Designing a minibinder against Aquitalea XdhC

The target was the xanthine dehydrogenase accessory protein XdhC from Aquitalea.

Target sequence: MLDMAAGTMQVVLCGAGPVGRAVIRLLGELPCTVFWLDRRPSIFPEELAGNIHPVAGGVEQMCNLPANACWLVMTDDDLLDFDWVEQILLRGDARFIGLLGCRGKLASFNLRLISRVPLGSIASVHCPLGIEGINSRQPAIMAISIVAQLMQQLKPD

Starting binder sequence: SEAKELAALQNFQAKPKDTKEFVQAFEIVAEVSKKVKDKEEAVKLINEKLKEKFGGEEDYLSLEDAKQISRYIEKDLRNPDFLDFVKLAN

This is the structural model for those sequences.
Amino acid sequence: MLDMAAGTMQVVLCGAGPVGRAVIRLLGELPCTVFWLDRRPSIFPEELAGNIHPVAGGVEQMCNLPANACWLVMTDDDLLDFDWVEQILLRGDARFIGLLGCRGKLASFNLRLISRVPLGSIASVHCPLGIEGINSRQPAIMAISIVAQLMQQLKPD
Amino acid sequence: SEAKELAALQNFQAKPKDTKEFVQAFEIVAEVSKKVKDKEEAVKLINEKLKEKFGGEEDYLSLEDAKQISRYIEKDLRNPDFLDFVKLAN
């Protein structure tokens, strides 16, 4: 079980909207473990790839979510997105933090984060999500860009 | 008021071009506030360091804006790096 002993990338995907669903379709084909969070238990597809673990809930689930995870925040609700970002930064053990949105969204979050989280931690949030050179609002194309960025966090070999 | 506090913070945020510079600007605010205890001298030194780092001829931060920003931070202060700034500017 050499592969298993090396550790599998842990991903937490916050949100089961259109982009989240498109990202999940790609992650289901990849060597990662995914915790998929949405407060609506009925939102999750009945059949999911074996590495996708749906969790009905929000930030109150933090204690059940893995350390050193890559976090993708995309709930389509700016208030919920902020709550996730704040709690992720306060826990302080994320491997990667991505926020779906424009630079203006991050700037707005930073005004509220300055007093609430460690100052240096704010710089660790990637927004907008995705790699340079892919500019589309179509969920499937956004998902390719986001997953490509996430795969850059893997070590080669 | 909360509107004045937020406006002061938004004005200050408008100078850095991204989150990295925003954080660097507030690192300077926190650093100077630990070393300099006179509020007017601290704001002067903050502006000198910000101009040195980011350029420009005009002050980044007025004494009044520093007071408004400190009130905004104090209301939900969980970041200990700003304890000296809050004390200094009030």
């Amino acid at each position: 079980m050499l592969d298993m002993a090396a550790g599998t990338m842990q991903v937490v995907l916050c949100g089961a909207g259109p982009v989240g669903r498109a990202v999940i379709r790609l992650l289901g084909e990849l060597p990662c473990t995914v915790f998929w969070l949405d407060r609506r238990p009925s939102i999750f597809p009945e059949e999911l790839a074996g590495n996708i673990h749906p969790v009905a809930g929000g930030v109150e689930q933090m204690c059940n979510l893995p350390a050193n995870a890559c976090w993708l925040v995309m709930t389509d609700d700016d208030l919920l997105d902020f709550d996730w970002v704040e709690q992720i930064l306060l826990r302080g053990d994320a491997r990667f933090i991505g926020l779906l949105g424009c630079r203006g969204k991050l700037a707005s979050f930073n005004l509220r984060l300055i007093s609430r989280v460690p100052l240096g931690s704010i710089a660790s949030v990637h927004c907008p999500l995705g790699i340079e050179g892919i500019n589309s609002r179509q969920p499937a194309i956004m998902a390719i860009s986001i997953v490509a960025q996430l795969m850059q966090q893997l070590k080669p070999d | 008021s909360e509107a004045k506090e937020l406006a002061a913070l938004q004005n200050f945020q408008a100078k850095p071009k991204d989150t990295k510079e925003f954080v660097q600007a507030f690192e300077i605010v926190a650093e100077v506030s630990k070393k300099v205890k006179d509020k007017e001298e601290a704001v002067k030194l903050i502006n000198e360091k910000l101009k040195e780092k980011f350029g420009g001829e005009e002050d980044y931060l007025s004494l009044e804006d520093a007071k408004q920003i400190s009130r905004y931070i104090e209301k939900d202060l969980r970041n200990p790096d700003f304890l000296d700034f809050v004390k200094l500017a009030n």

All structures and binding effects described here were predicted by computation, not measured.

The first candidate put isoleucine in place of the binder's Val29 and leucine in place of Ala89, and computed binding went up. Neither position, in helices 2 and 5 respectively, made steady contact with the target before or after. The larger hydrophobic side chains may have helped the binder's own packing, but the interface contacts offered no explanation. Both mutations entered the parent sequence.

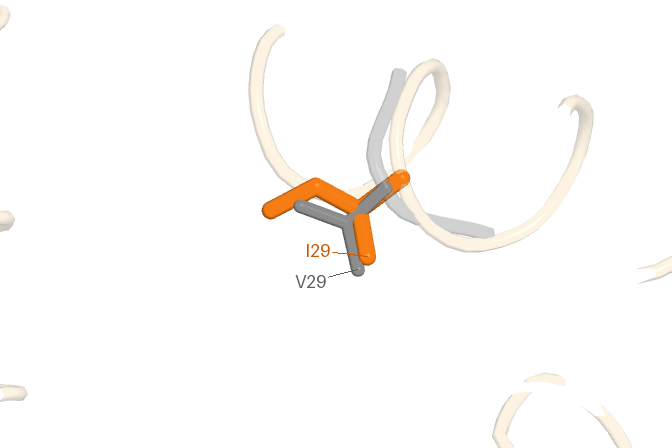
Isoleucine in place of Val29, with no target residue near enough to draw; close-ups show old side chains in gray, new ones in orange and target residues in blue. Each close-up shows one of several predicted models, with close polar atoms joined by dashes; only those that persist from model to model count as bonds in the text.

Proline in place of Phe26, with lysine in place of Arg78, was strongly disfavored by the calculation. The binder adopted a different pose. Pro26 still reached the target's Ile114 and Leu119, as phenylalanine had, and added Asn110, but loop position 78 lost its links to the target's Glu86, Ser115 and Arg116. Proline lacks a backbone NH and may have distorted helix 2.

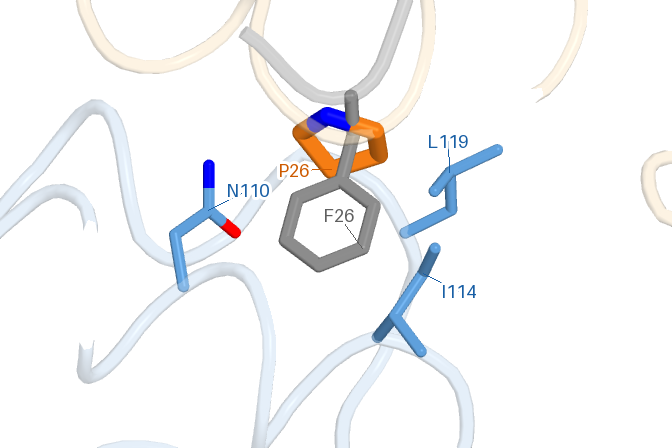
Proline in place of Phe26 beside target Asn110, Ile114 and Leu119, with the old binder laid onto the new pose.

Methionine in place of Phe26 and glutamate in place of Asp81 were predicted to improve binding. Met26 kept contact with the target's Leu119 but left Ile114, which the binder's Leu9 and Ile73 now met. In helix 5, Asp81 had only grazed Leu119, whereas the longer glutamate lay against it and hydrogen bonded to its backbone. Either change could have helped, and both were carried forward.

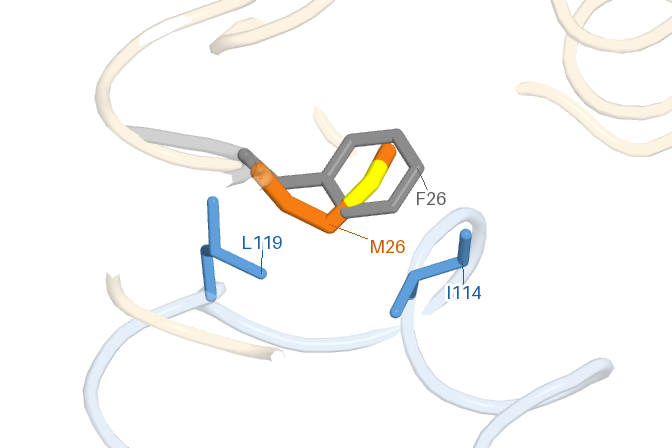
Methionine in place of Phe26, with target Ile114 and Leu119.

With aspartate in place of both Gln10 and Glu27, computed binding went down. Asp10, in helix 1, still rested against the target's Leu111, but Asp27 nearly lost the Leu119 contact that glutamate had made. The binder's Leu9 and Ile73 also left Ile114, although Met26 reached it. Short, charged side chains probably made poor neighbors for these leucines.

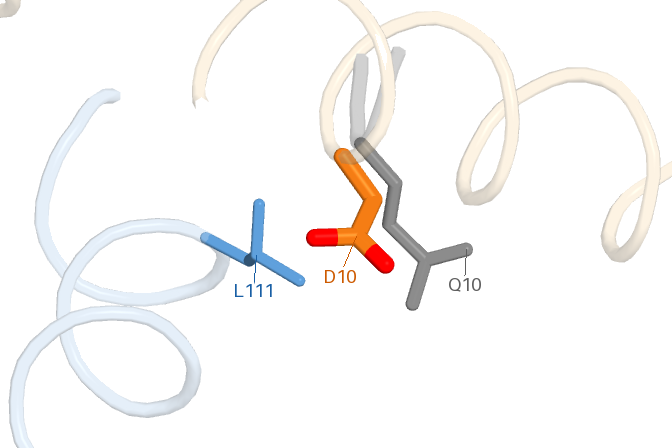
Aspartate in place of Gln10, with target Leu111.

Lysine in place of Arg78, this time with glutamine in place of Asn90, left computed binding about the same. Like arginine, Lys78 made a backbone hydrogen bond with the target's Ser115 and lay along Arg116 despite their shared positive charge. Position 90 had no lasting target contact in either form. The parent sequence was kept, and lysine's tolerance here suggested that proline had been the earlier problem.

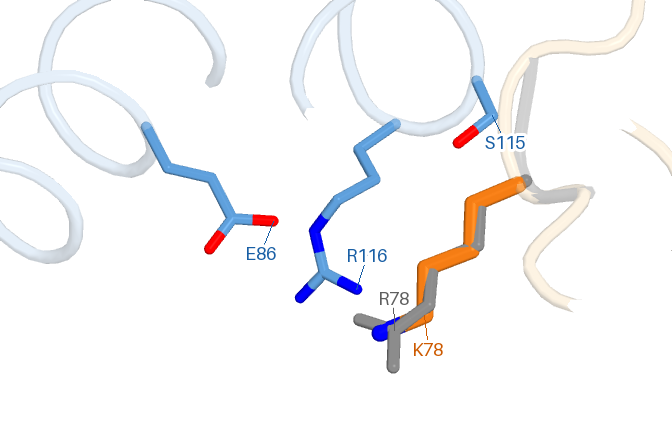
Lysine in place of Arg78, with target Glu86, Ser115 and Arg116.

Glutamate in place of Asp76 and tryptophan in place of Arg78 were predicted to impair binding severely. Asp76, in helix 4, had formed a salt bridge with the target's Arg116 and a backbone hydrogen bond to Ser115. Both new residues merely brushed Ser115, and the binder's Tyr72 lost its hold on Leu111. Keeping the negative charge did not preserve the bridge, perhaps because of glutamate's extra length or the bulky ring nearby.

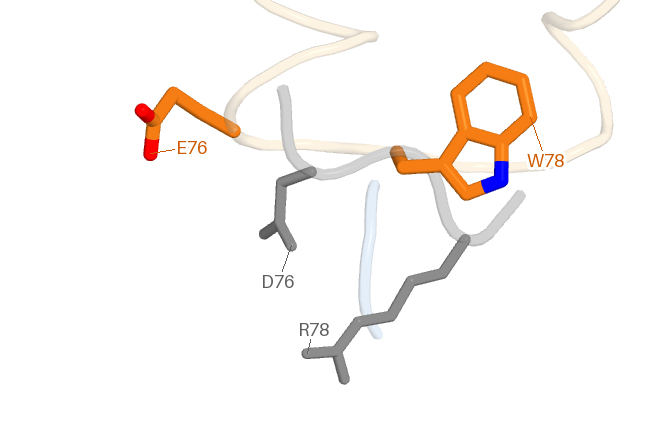
Tryptophan in place of Arg78 and glutamate in place of Asp76, with the old binder laid onto the new pose and no target residue near enough to draw.

Alanine in place of Leu77, with methionine in place of Arg78, made little difference to the calculation. Met78 gave up arginine's contact with the target's Arg116 and its backbone bond to Ser115. Ala77, however, settled against both residues, where leucine had only skimmed Ser115. The loop seemed able to trade one set of contacts for another, and the parent sequence stayed.

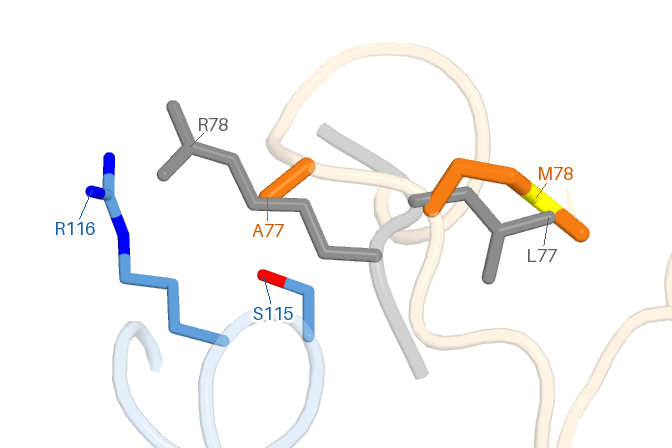
Methionine in place of Arg78 and alanine in place of Leu77 beside target Ser115 and Arg116, with the old binder laid onto the new pose.

Computed binding fell sharply with methionine in place of Leu9 and alanine in place of Ile73. Met9 retained leucine's contacts with the target's Leu111 and Ile114, but Ala73, in helix 4, no longer reached Ile114. Losing that hydrophobic bulk was the likelier cause. A salt bridge between the binder's Arg78 and the target's Glu86 appeared without rescuing the candidate.

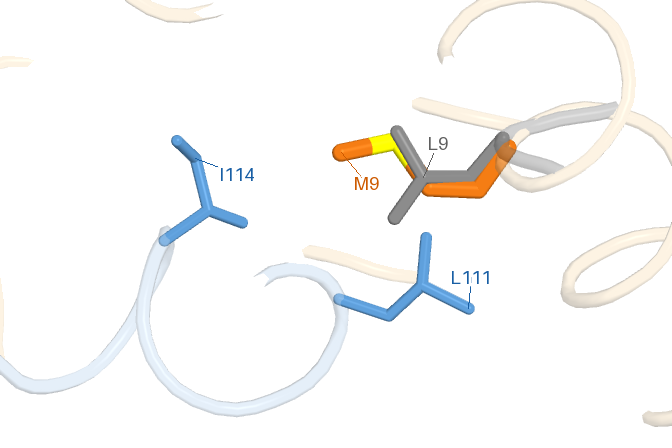
Methionine in place of Leu9, with target Leu111 and Ile114.

The calculation disfavored methionine in place of Leu6 combined with glycine in place of Arg78. Position 6 stayed at the fringe of the target's Leu111. Gly78 kept the backbone bond with Ser115 but had no side chain to lay against Arg116, and the binder's Leu9 and Ile73 slipped off Ile114. Glycine may have made the loop too flexible.

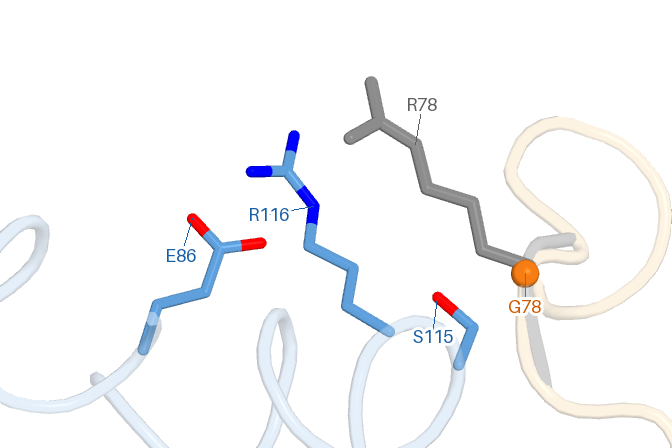
Glycine in place of Arg78, with target Glu86, Ser115 and Arg116.

Leucine in place of both Phe22 and Ile73 was predicted to impair binding. The Phe22 ring, in helix 2, had pressed against the target's Asn110 and Ile114, which the smaller leucine hardly reached. Leu73 met Ser115 instead of Ile114, and the binder's Leu9 lost Ile114 too. Both replacements were hydrophobic, so size and shape apparently mattered as well.

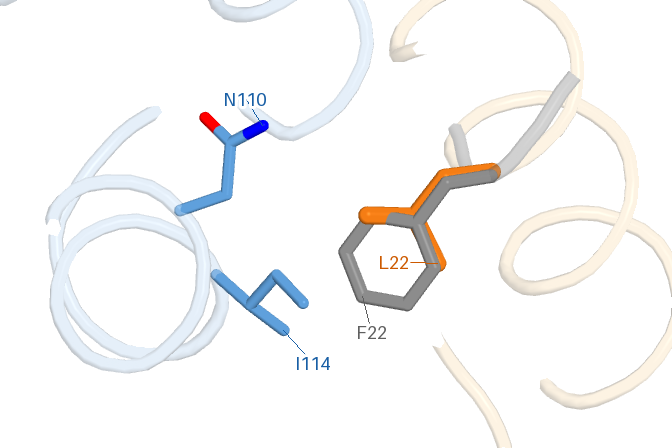
Leucine in place of Phe22, with target Asn110 and Ile114.

Glutamine in place of Thr19 and phenylalanine in place of Asp76 sent computed binding far down. Gln19, in helix 2, kept threonine's hydrogen bond to the target's Asn110 and its contact with Ile122, while adding Leu106 and a bond to the Ile122 backbone. Phe76 kept the backbone bond to Ser115 but lost Arg116. The missing salt bridge plausibly outweighed the added contacts.

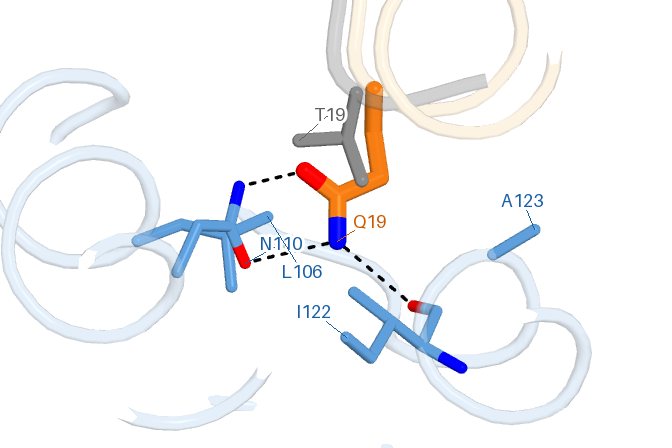
Glutamine in place of Thr19, with target Leu106, Asn110, Ile122 and Ala123.

Lysine in place of Thr19, alongside valine in place of Phe22, was heavily disfavored by the calculation. The binder could not be placed reliably, so its new contacts were unknown. The original residues had together met the target's Asn110, Ile114 and Ile122. A long, charged lysine may have fitted this patch badly, and valine was probably too small to stand in for the ring.

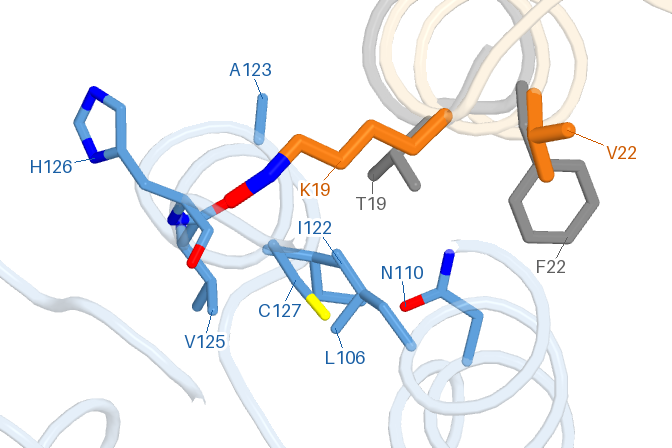
Lysine in place of Thr19 and valine in place of Phe22, with nearby target residues including Leu106, Asn110, Ile122 and Ala123.

Arginine in place of Leu9 and aspartate in place of Glu27 brought a large drop in computed binding. The pose changed, and neither new residue held steadily to the target. Leu9 had covered the target's Leu111 and Ile114, a greasy surface ill suited to arginine's charge, and Glu27 had met Leu119. The drop exceeded that of the earlier Asp27 candidate, which cast suspicion on arginine.

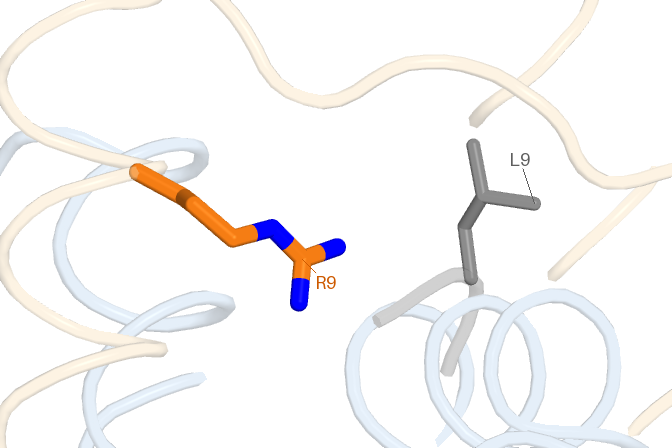
Arginine in place of Leu9, with the old binder laid onto the new pose and no target residue near enough to draw.

Glycine in place of Phe22, with alanine in place of Glu81, was predicted to weaken binding greatly. No dependable binding arrangement emerged. The mutations removed the ring that had met the target's Asn110 and Ile114, and the carboxylate that had bonded to the Leu119 backbone. Glycine may also have destabilized helix 2.

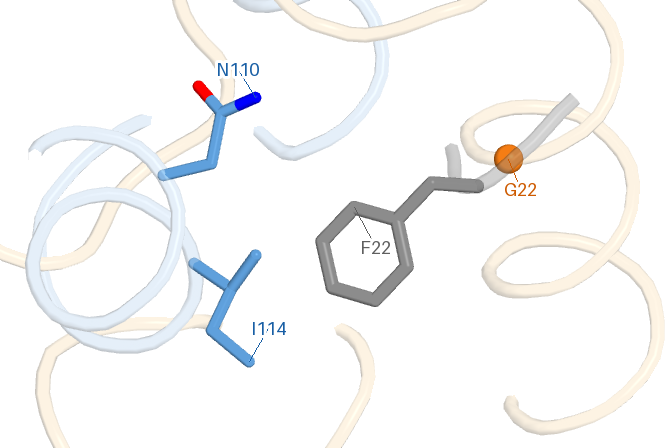
Glycine in place of Phe22 beside target Asn110 and Ile114, with the variant laid onto the earlier design's pose.

Phenylalanine in place of Pro16 and methionine in place of Phe82 were favored by the calculation. Loop position 16 had no steady target contact either way. Met82, in helix 5, kept the target's Leu119 but released Ile114, which the binder's Met26 now reached. The binder's Thr19 gained Leu106, while Tyr72 and Asp76 lost hydrogen bonds to Leu111 and Ser115, respectively. Flexible methionine may have eased repacking, though the mutations were never tested separately. Both were kept.

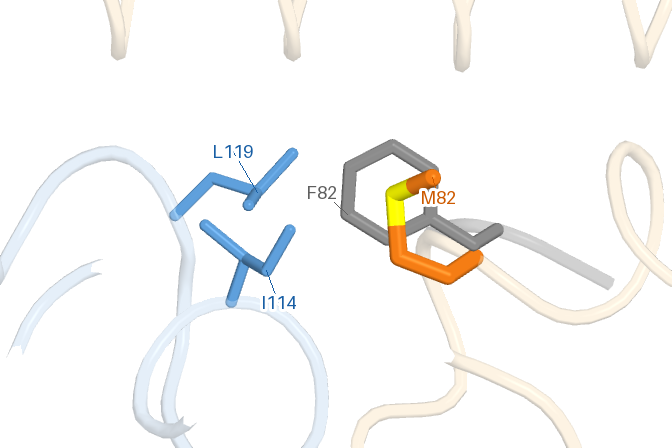
Methionine in place of Phe82, with target Ile114 and Leu119.

That candidate was the best overall, with a confidently modelled interface and far better predicted binding than the start. It carried Phe16, Met26, Ile29, Glu81, Met82 and Leu89.

Final binder sequence: SEAKELAALQNFQAKFKDTKEFVQAMEIIAEVSKKVKDKEEAVKLINEKLKEKFGGEEDYLSLEDAKQISRYIEKDLRNPEMLDFVKLLN

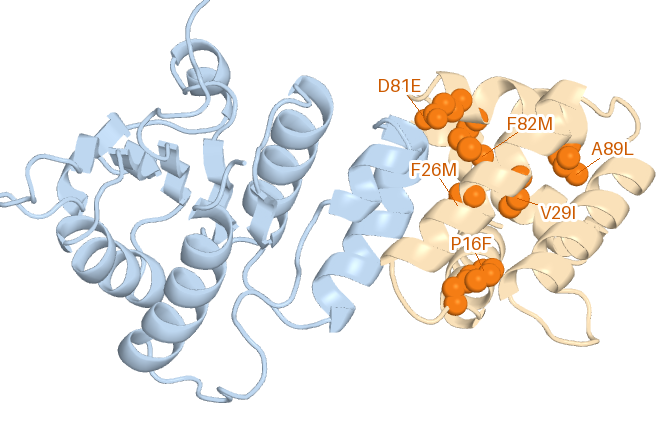
The final complex, with the target in pale blue, the binder in pale orange and side chains that differ from the start as orange spheres.

Taken together, the predictions favored close hydrophobic cover of the target's Leu111, Ile114 and Leu119. On the binder, that meant leucine at 9, an aromatic ring at 22, isoleucine at 73 and methionines at 26 and 82. Around this patch, the favored design used Thr19 to hydrogen bond with the target's Asn110, Asp76 to pair with Arg116, Asn79 to bond with the backbone from Ile114 to Val117, and glutamates at 27 and 81 to reach Leu119. Binder position 78 tolerated arginine, lysine or, beside Ala77, methionine, all long and flexible.

Because mutations came in pairs, the warnings remained inferences. The predictions argued against smaller side chains at binder positions 22, 27 and 73, positive charge at 9 or 19, proline at 26, glycine or tryptophan at 78, and changes that broke the salt bridge from Asp76 to the target's Arg116.